Interviewer: The target is mycofactocin system protein MftB, from an unclassified Sanguibacter.

Target sequence: MSYVLNPSLEIVEAEGGGIALDKKSGAYLQLNPLGFTVLQAMIDGRSLAEIHDDLVQEFPEQAGRIGADLDALEQDLLARSVVKKARR

Starting nanobody, numbered sequentially: QVQLQESGGGLVAAGGSLRLSCAASGNTSSIIRIGWYRQAPGKERELVASIIRGILTYYADSVKGRFTISRDNAKNTVYLAMASLKPEDTAVYYCAASVRYSRRLFGIVDGEDDYWGQGTQVTVSS

Backbone model:
């Protein structure tokens, strides 16, 4: 399953993290560096399982929490309409 | 801490122009966004324009094409150039600064307006 960025958002990278501006309302969100990296991978078509495996390899001492943290981030991104699940 | 000082308000005839300034001092390197808000008597405060990192701009529909937000990094100052002013633009205008959060290792947070100026009155006569 893949994700697409909400087209009303513009994103800039800021010191490793990201800032997403909603062009319709002027509201904005901040993503920390790892959150921004995950968002980019999701939009690039990587699955959460692939992202999980990459993060475990990069941060092995945090392997036990990465799954829950990814699930929470996905839920936040969907709930805030930052991303939508792709059709097809 | 960040302090903000607005200036440039005043009385202007309809169709006229004003330029508001928002001068920032203190820990200005932490600022990622400056927004201009306005509040007319009896109305809720509304976001009029904002600028993120000097690059991403937002304008409310009511001011698109008439207002321009810009930043002068050398002076730590954000401007709101207001043209083709209408009586309904009459309000107290506030600038607000938002700073970077660093509280979460892994996640996303809503943006906030952390620091506010005192406001400057703009009155547009018909």
């Amino acid at each position: 399953m893949s994700y697409v960025l909400n087209p009303s958002l513009e994103i800039v990278e800021a010191e490793g993290g990201g800032i997403a501006l909603d062009k319709k309302s002027g509201a904005y969100l901040q993503l920390n560096p790892l959150g921004f990296t995950v968002l980019q991978a999701m939009i690039d078509g990587r699955s959460l399982a692939e992202i999980h495996d990459d993060l475990v390899q990069e941060f092995p001492e945090q392997a036990g929490r990465i799954g829950a943290d990814l699930d929470a981030l996905e839920q936040d991104l969907l709930a805030r309409s930052v991303v939508k699940k792709a059709r097809r | 801490q960040v302090q903000l000082q607005e200036s440039g308000g005043g009385l202007v005839a309809a169709g006229g122009s004003l330029r508001l300034s928002c001068a920032a001092s203190g820990n200005t390197s932490s600022i990622i966004r400056i927004g201009w808000y306005r509040q007319a008597p009896g109305k809720e405060r509304e976001l009029v324009a904002s600028i993120i990192r000097g690059i991403l701009t937002y304008y409310a529909d009511s001011v698109k094409g008439r207002f321009t937000i810009s930043r002068d990094n050398a002076k730590n100052t954000v401007y709101l150039a207001m043209a083709s002013l209408k009586p309904e633009d009459t309000a107290v205008y506030y600038c607000a600064a938002s700073v970077r959060y660093s509280r979460r290792l892994f996640g996303i947070v809503d943006g906030e307006d952390d620091y506010w100026g005192q406001g400057t009155q703009v009155t547009v006569s018909s």

Designer: Every structure and effect here comes from a prediction model, with no binding measurements behind it.

Interviewer: The first variant combines I to T at position 34, R to G at 53 and L to M at 105. I34 has no steady contact, R53 rests against target A14, and L105's backbone hydrogen-bonds to target N32. Does this help, hurt or do neither?

Designer: It is predicted to hurt, and no reliable pose emerges. No single replacement can be blamed. The starting design remains our reference, the best so far.

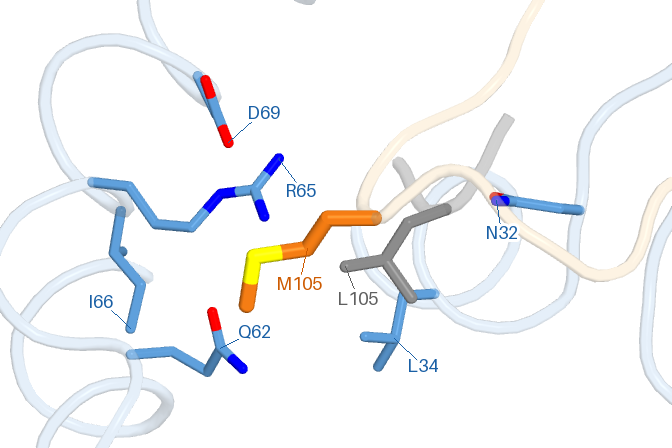
L to M at position 105 near target N32 and L34, with the old side chain gray, the new orange and target residues blue. In every panel, a dashed line is a polar contact in that particular model; the text follows the consensus of the predictions, so the two can differ.

Interviewer: In CDR3, G111 makes a backbone-to-backbone hydrogen bond with target Y28. Does G to S at position 111 favour or disfavour binding?

Designer: It disfavours predicted binding, leaving the placement uncertain. Glycine may allow a backbone shape or close approach that serine cannot.

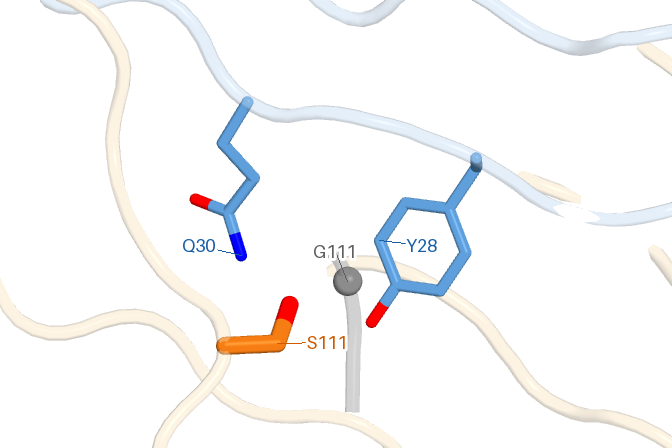
G to S at position 111, overlaid on the reference pose by target Y28 and Q30.

Interviewer: Is the nanobody a worse binder with G to M at position 111, that same Y28 partner?

Designer: Yes, it is predicted to bind worse, again without a dependable pose. A greasy side chain apparently fits no better than a polar one.

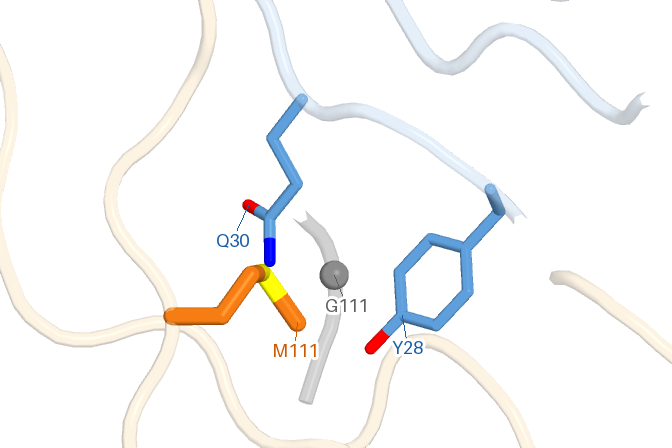
G to M at position 111, overlaid on the reference pose by target Y28 and Q30.

Interviewer: R33 in CDR1 lies against target Y28. R to F at position 33 would impair recognition: true?

Designer: True, according to the model, which cannot place this variant confidently. Aromatic rings can stack, but a rigid ring may not fit here.

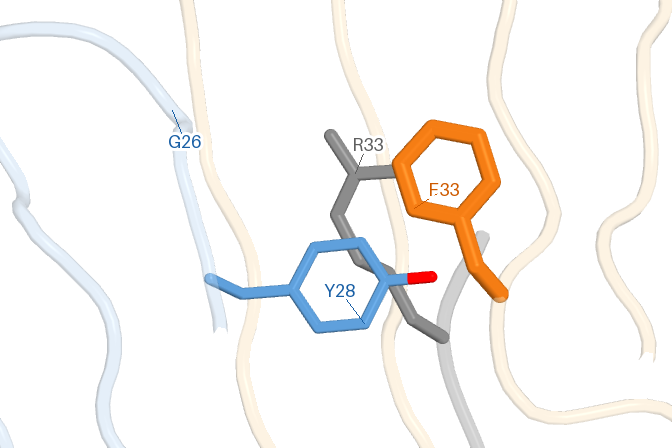
R to F at position 33, with target G26 and Y28.

Interviewer: R104 in CDR3 hydrogen-bonds through its backbone to target N32. Is R to G at position 104 affinity-enhancing, affinity-reducing or neutral?

Designer: Affinity-enhancing, in the prediction, so it becomes the reference. The bond survives, binder R103's backbone also reaches N32, and binder R100 meets target G16. Glycine may let the loop settle more comfortably.

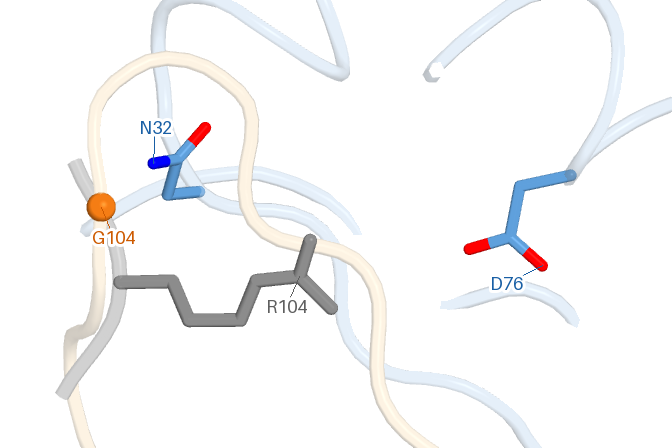
R to G at position 104, with target N32 and D76.

Interviewer: Y58 in CDR2 covers target L21, K23, S25 and G26. How would Y to S at position 58 change the interaction?

Designer: It is expected to weaken it greatly, and no convincing pose remains. Serine is probably too small to cover that patch.

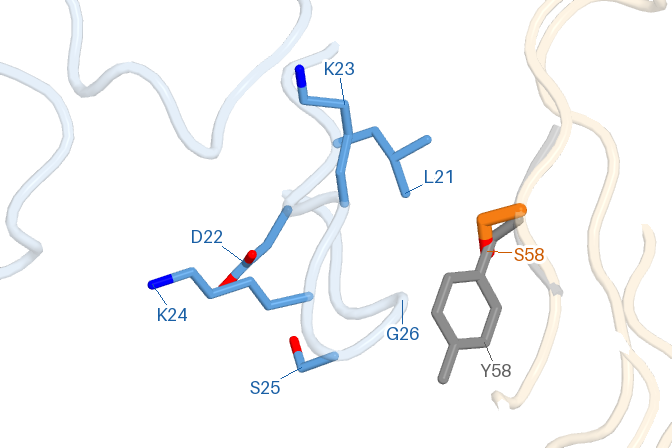
Y to S at position 58, overlaid on the reference pose by target L21 through G26.

Interviewer: D110 in CDR3 forms a salt bridge with target R80. How do you rate D to S at position 110?

Designer: Neutral in the model, so the reference stays. Serine only grazes R80, and other contacts shift, with binder L105 reaching target Q62, I66 and D69. The salt bridge seems dispensable.

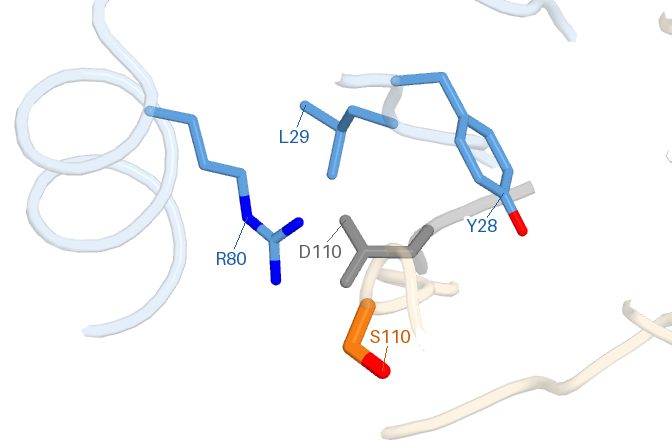
D to S at position 110, with target Y28, L29 and R80.

Interviewer: R100 in CDR3 hydrogen-bonds to the target backbone at E15, G16, G18 and L31, and lies against G16 and G17. Does R to D at position 100 favour or disfavour binding?

Designer: Neither, by the prediction, and it isn't kept. Aspartate finds no lasting partner, but binder R53 bonds to target Q30 and binder R103 pairs with target D76, which may compensate.

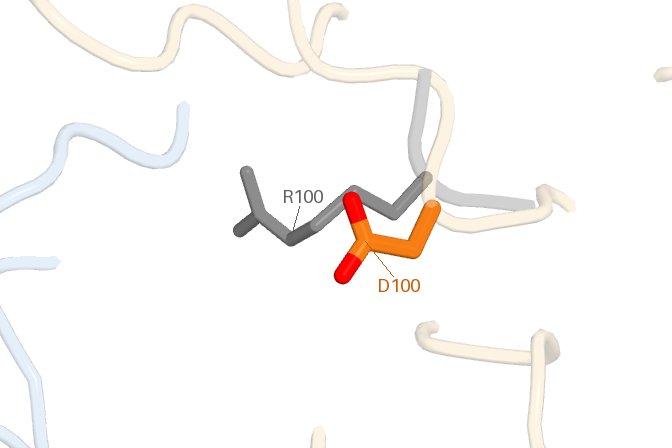
R to D at position 100, with the old binder laid onto the new pose.

Interviewer: G104 holds that backbone bond to target N32. Is G to H at position 104 worse than the reference?

Designer: Yes, computed binding is worse, with no trustworthy pose. Both arginine and histidine trail glycine, suggesting that this spot needs room or flexibility.

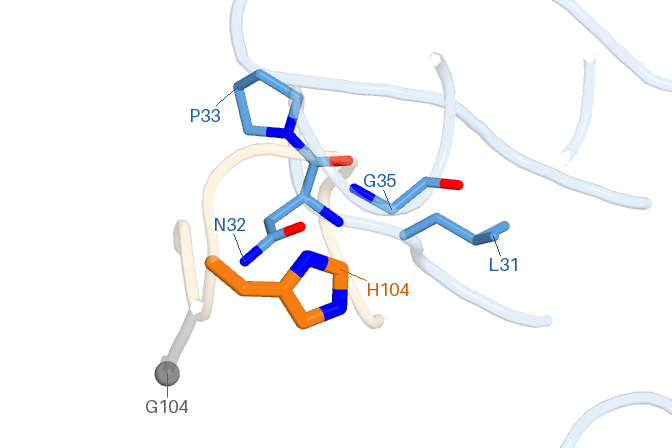
G to H at position 104, overlaid on the reference pose by target L31, N32 and P33.

Interviewer: G to N at position 111, the backbone partner of target Y28, would impair recognition. True?

Designer: True in the prediction, and the pose is unresolved. Asparagine can adopt some glycine-like backbone shapes, but that seems insufficient.

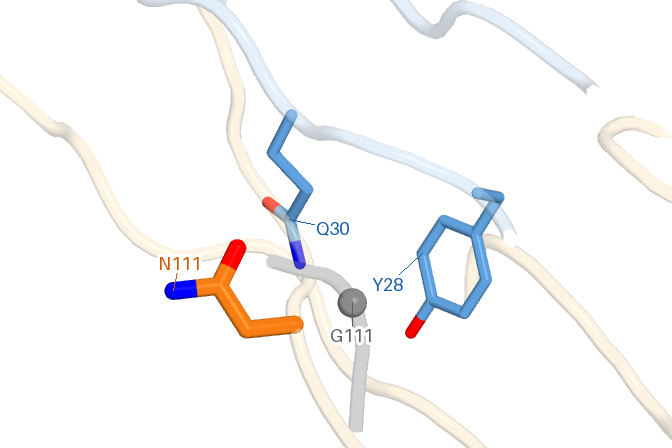
G to N at position 111, overlaid on the reference pose by target Y28 and Q30.

Interviewer: R53 in CDR2 sits against target A14 and I19. How would you classify R to A at position 53?

Designer: As enhancing predicted affinity, and we carry it forward. Alanine just brushes A14, so added contact doesn't explain the gain. Perhaps a long, charged side chain is a burden beside those nonpolar residues.

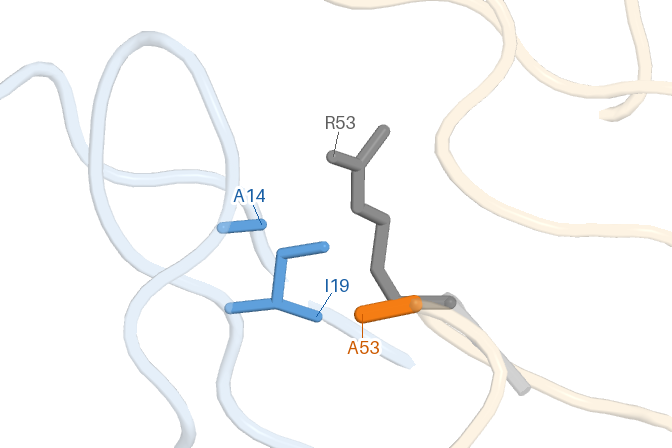
R to A at position 53, with target A14 and I19.

Interviewer: L105 touches target L34 and R65, and its backbone bonds to N32. How would L to V at position 105 change things?

Designer: Predicted binding stays about the same, so leucine remains. Valine keeps the backbone bond and loses the side-chain contacts, which apparently contribute little.

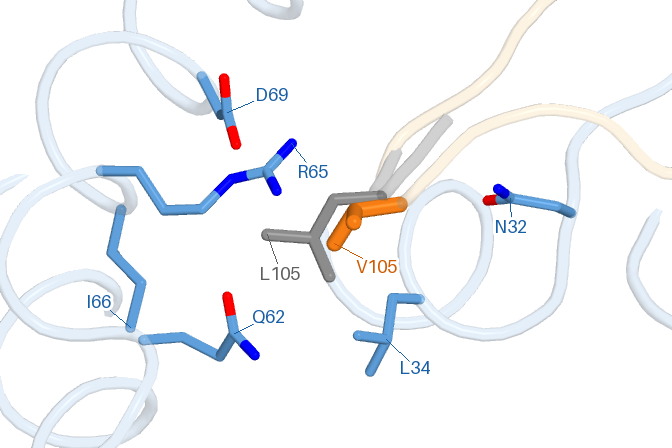
L to V at position 105, with target N32, L34 and R65.

Interviewer: Rate G to K at position 111, again at the backbone bond with target Y28.

Designer: It hurts in the model. Lysine hardly reaches Y28 and the bond disappears, as does binder L47's contact with target G26. A side chain here may disturb the backbone pairing.

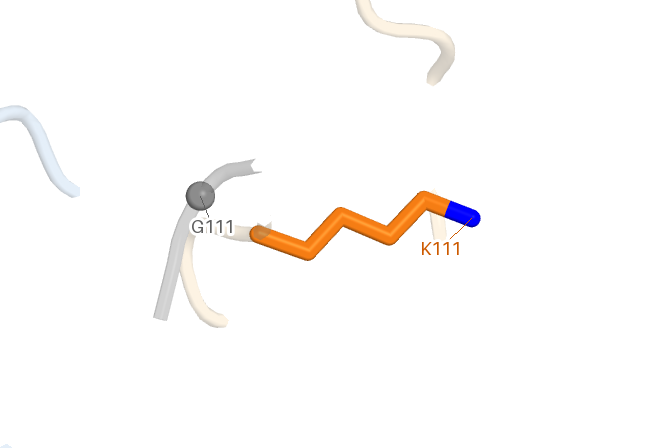
G to K at position 111, with the old binder laid onto the new pose.

Interviewer: Does R to A at position 33, where arginine leans on target Y28, favour or disfavour binding?

Designer: It favours modelled binding and gives a new reference. Alanine still touches Y28, binder I32 moves from target I19 to Y28, and binder L56 picks up I19. Given the phenylalanine result, small size probably matters more than removing charge.

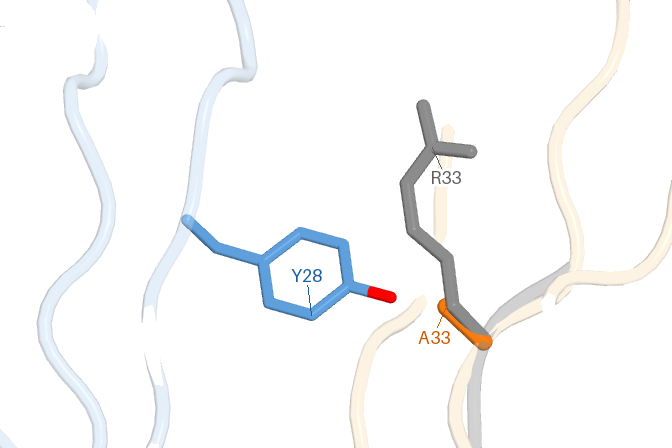
R to A at position 33 beside target Y28, with the old binder laid onto the new pose.

Interviewer: Y101 in CDR3 has no steady target contact in this reference. Is Y to F at position 101 a worse binder?

Designer: Yes, it is predicted to be. Phenylalanine has no stable contact either, so the contacts don't explain why the hydroxyl matters.

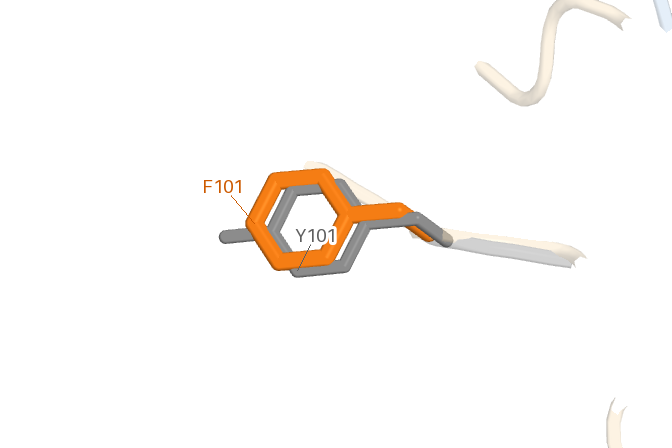
Y to F at position 101.

Interviewer: V109 in CDR3 pairs backbones with target Q30 and also nestles against it. V to N at position 109 would impair recognition: true?

Designer: True, as computed. The backbone bond persists but the packing goes. Branched valine also suits an extended strand, which may help it here.

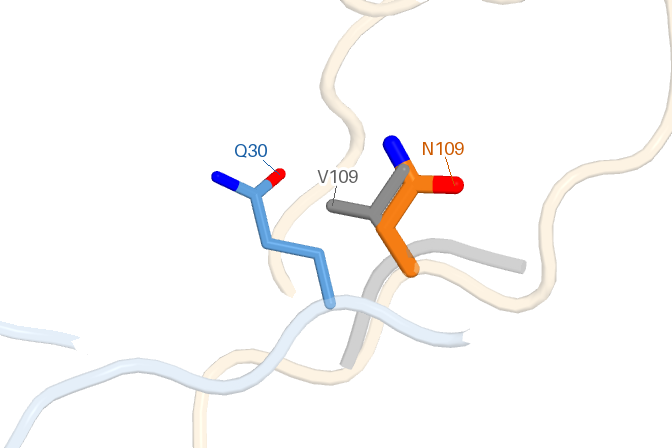
V to N at position 109, with target Q30.

Interviewer: L105 now touches target R65, I66 and D69, with backbone bonds to N32 and D69. Classify L to R at position 105.

Designer: Affinity-reducing, by the model. Arginine keeps the N32 bond, touches L34, bonds to Q62 and forms a salt bridge with D69, but sits near positively charged R65. Binder F106 also loses its backbone bond with target N32. Those costs may outweigh the gains.

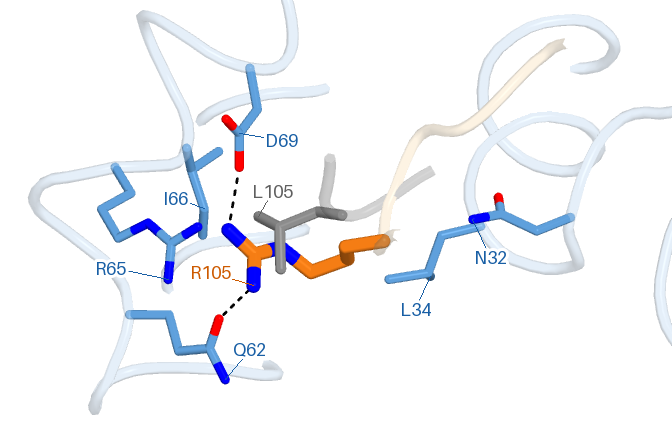
L to R at position 105, with target Q62, R65 and D69.

Interviewer: Now combine I to V at position 55, L to R at 105 and D to Y at 113. I55 touches target V12, L105 has the contacts just described, and D113 has no steady partner. How would the interaction change?

Designer: It is predicted to strengthen, and all three replacements are kept. V55 still touches V12, R105 retains only the N32 backbone bond, and Y113 settles against target Y28. Since arginine alone hurts, the new aromatic contact is a plausible contributor, but neither Y113 nor V55 is tested separately.

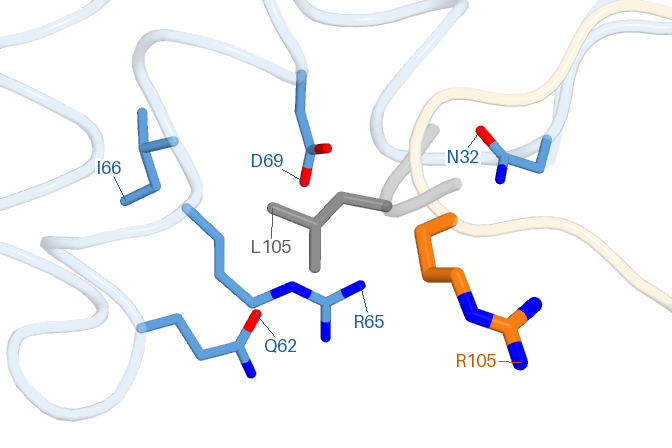
L to R at position 105 in the combined variant, with target N32, R65 and D69.

Interviewer: G111 still pairs with target Y28's backbone. Does G to D at position 111 help, hurt or do neither?

Designer: It hurts predicted binding severely. Aspartate touches Y28, but the backbone bond is gone, and binder S98 no longer packs against Y28. Every replacement tried here loses, suggesting that any side chain is a problem.

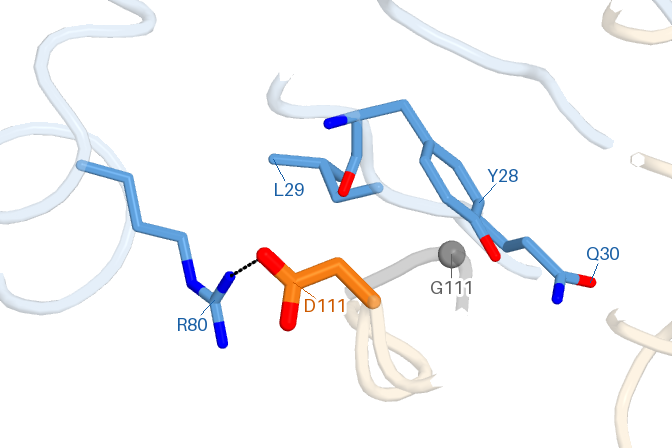
G to D at position 111, with target Y28, Q30 and R80.

Interviewer: Which design comes out best?

Designer: The reference carrying A33, A53, V55, G104, R105 and Y113. Its predicted binding is far better than the starting design's, with moderate confidence in the interface.

Its sequence: QVQLQESGGGLVAAGGSLRLSCAASGNTSSIIAIGWYRQAPGKERELVASIIAGVLTYYADSVKGRFTISRDNAKNTVYLAMASLKPEDTAVYYCAASVRYSRGRFGIVDGEYDYWGQGTQVTVSS

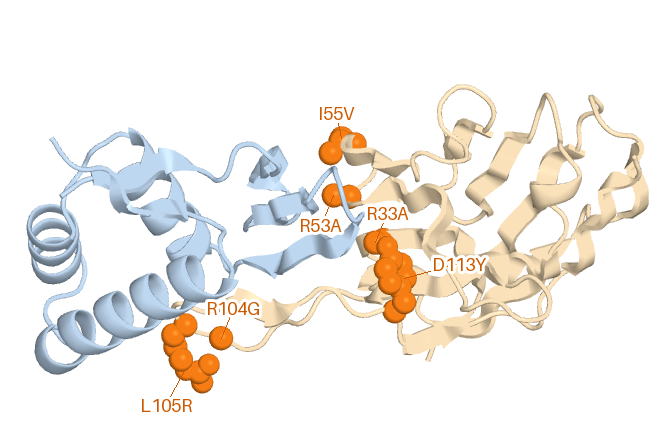
The whole final complex, with the target pale blue, the binder pale orange and changed side chains as orange spheres.

Interviewer: What does this target want from a binder?

Designer: The predictions favour a CDR3 that pairs backbones with target Y28, Q30 and N32, using glycine at 111, valine at 109 and glycine at 107. Binder F106 lies against the target's helices at L34, V38 and L73, and binder I108 against target L29 and L31, though positions 106 to 108 are never varied. In CDR2, the model favours keeping the large aromatic Y58, alongside I52 and L56, over target L21.

Elsewhere on the binder, it prefers alanine at 33 and 53, glycine at 104 and tyrosine at 101, while Y113 against target Y28 is a possible asset. The charges at 100 and 110 appear negotiable. The predictions argue against any side chain at 111, bulk at 33 or 104, shrinking Y58, and assuming that an added salt bridge improves binding.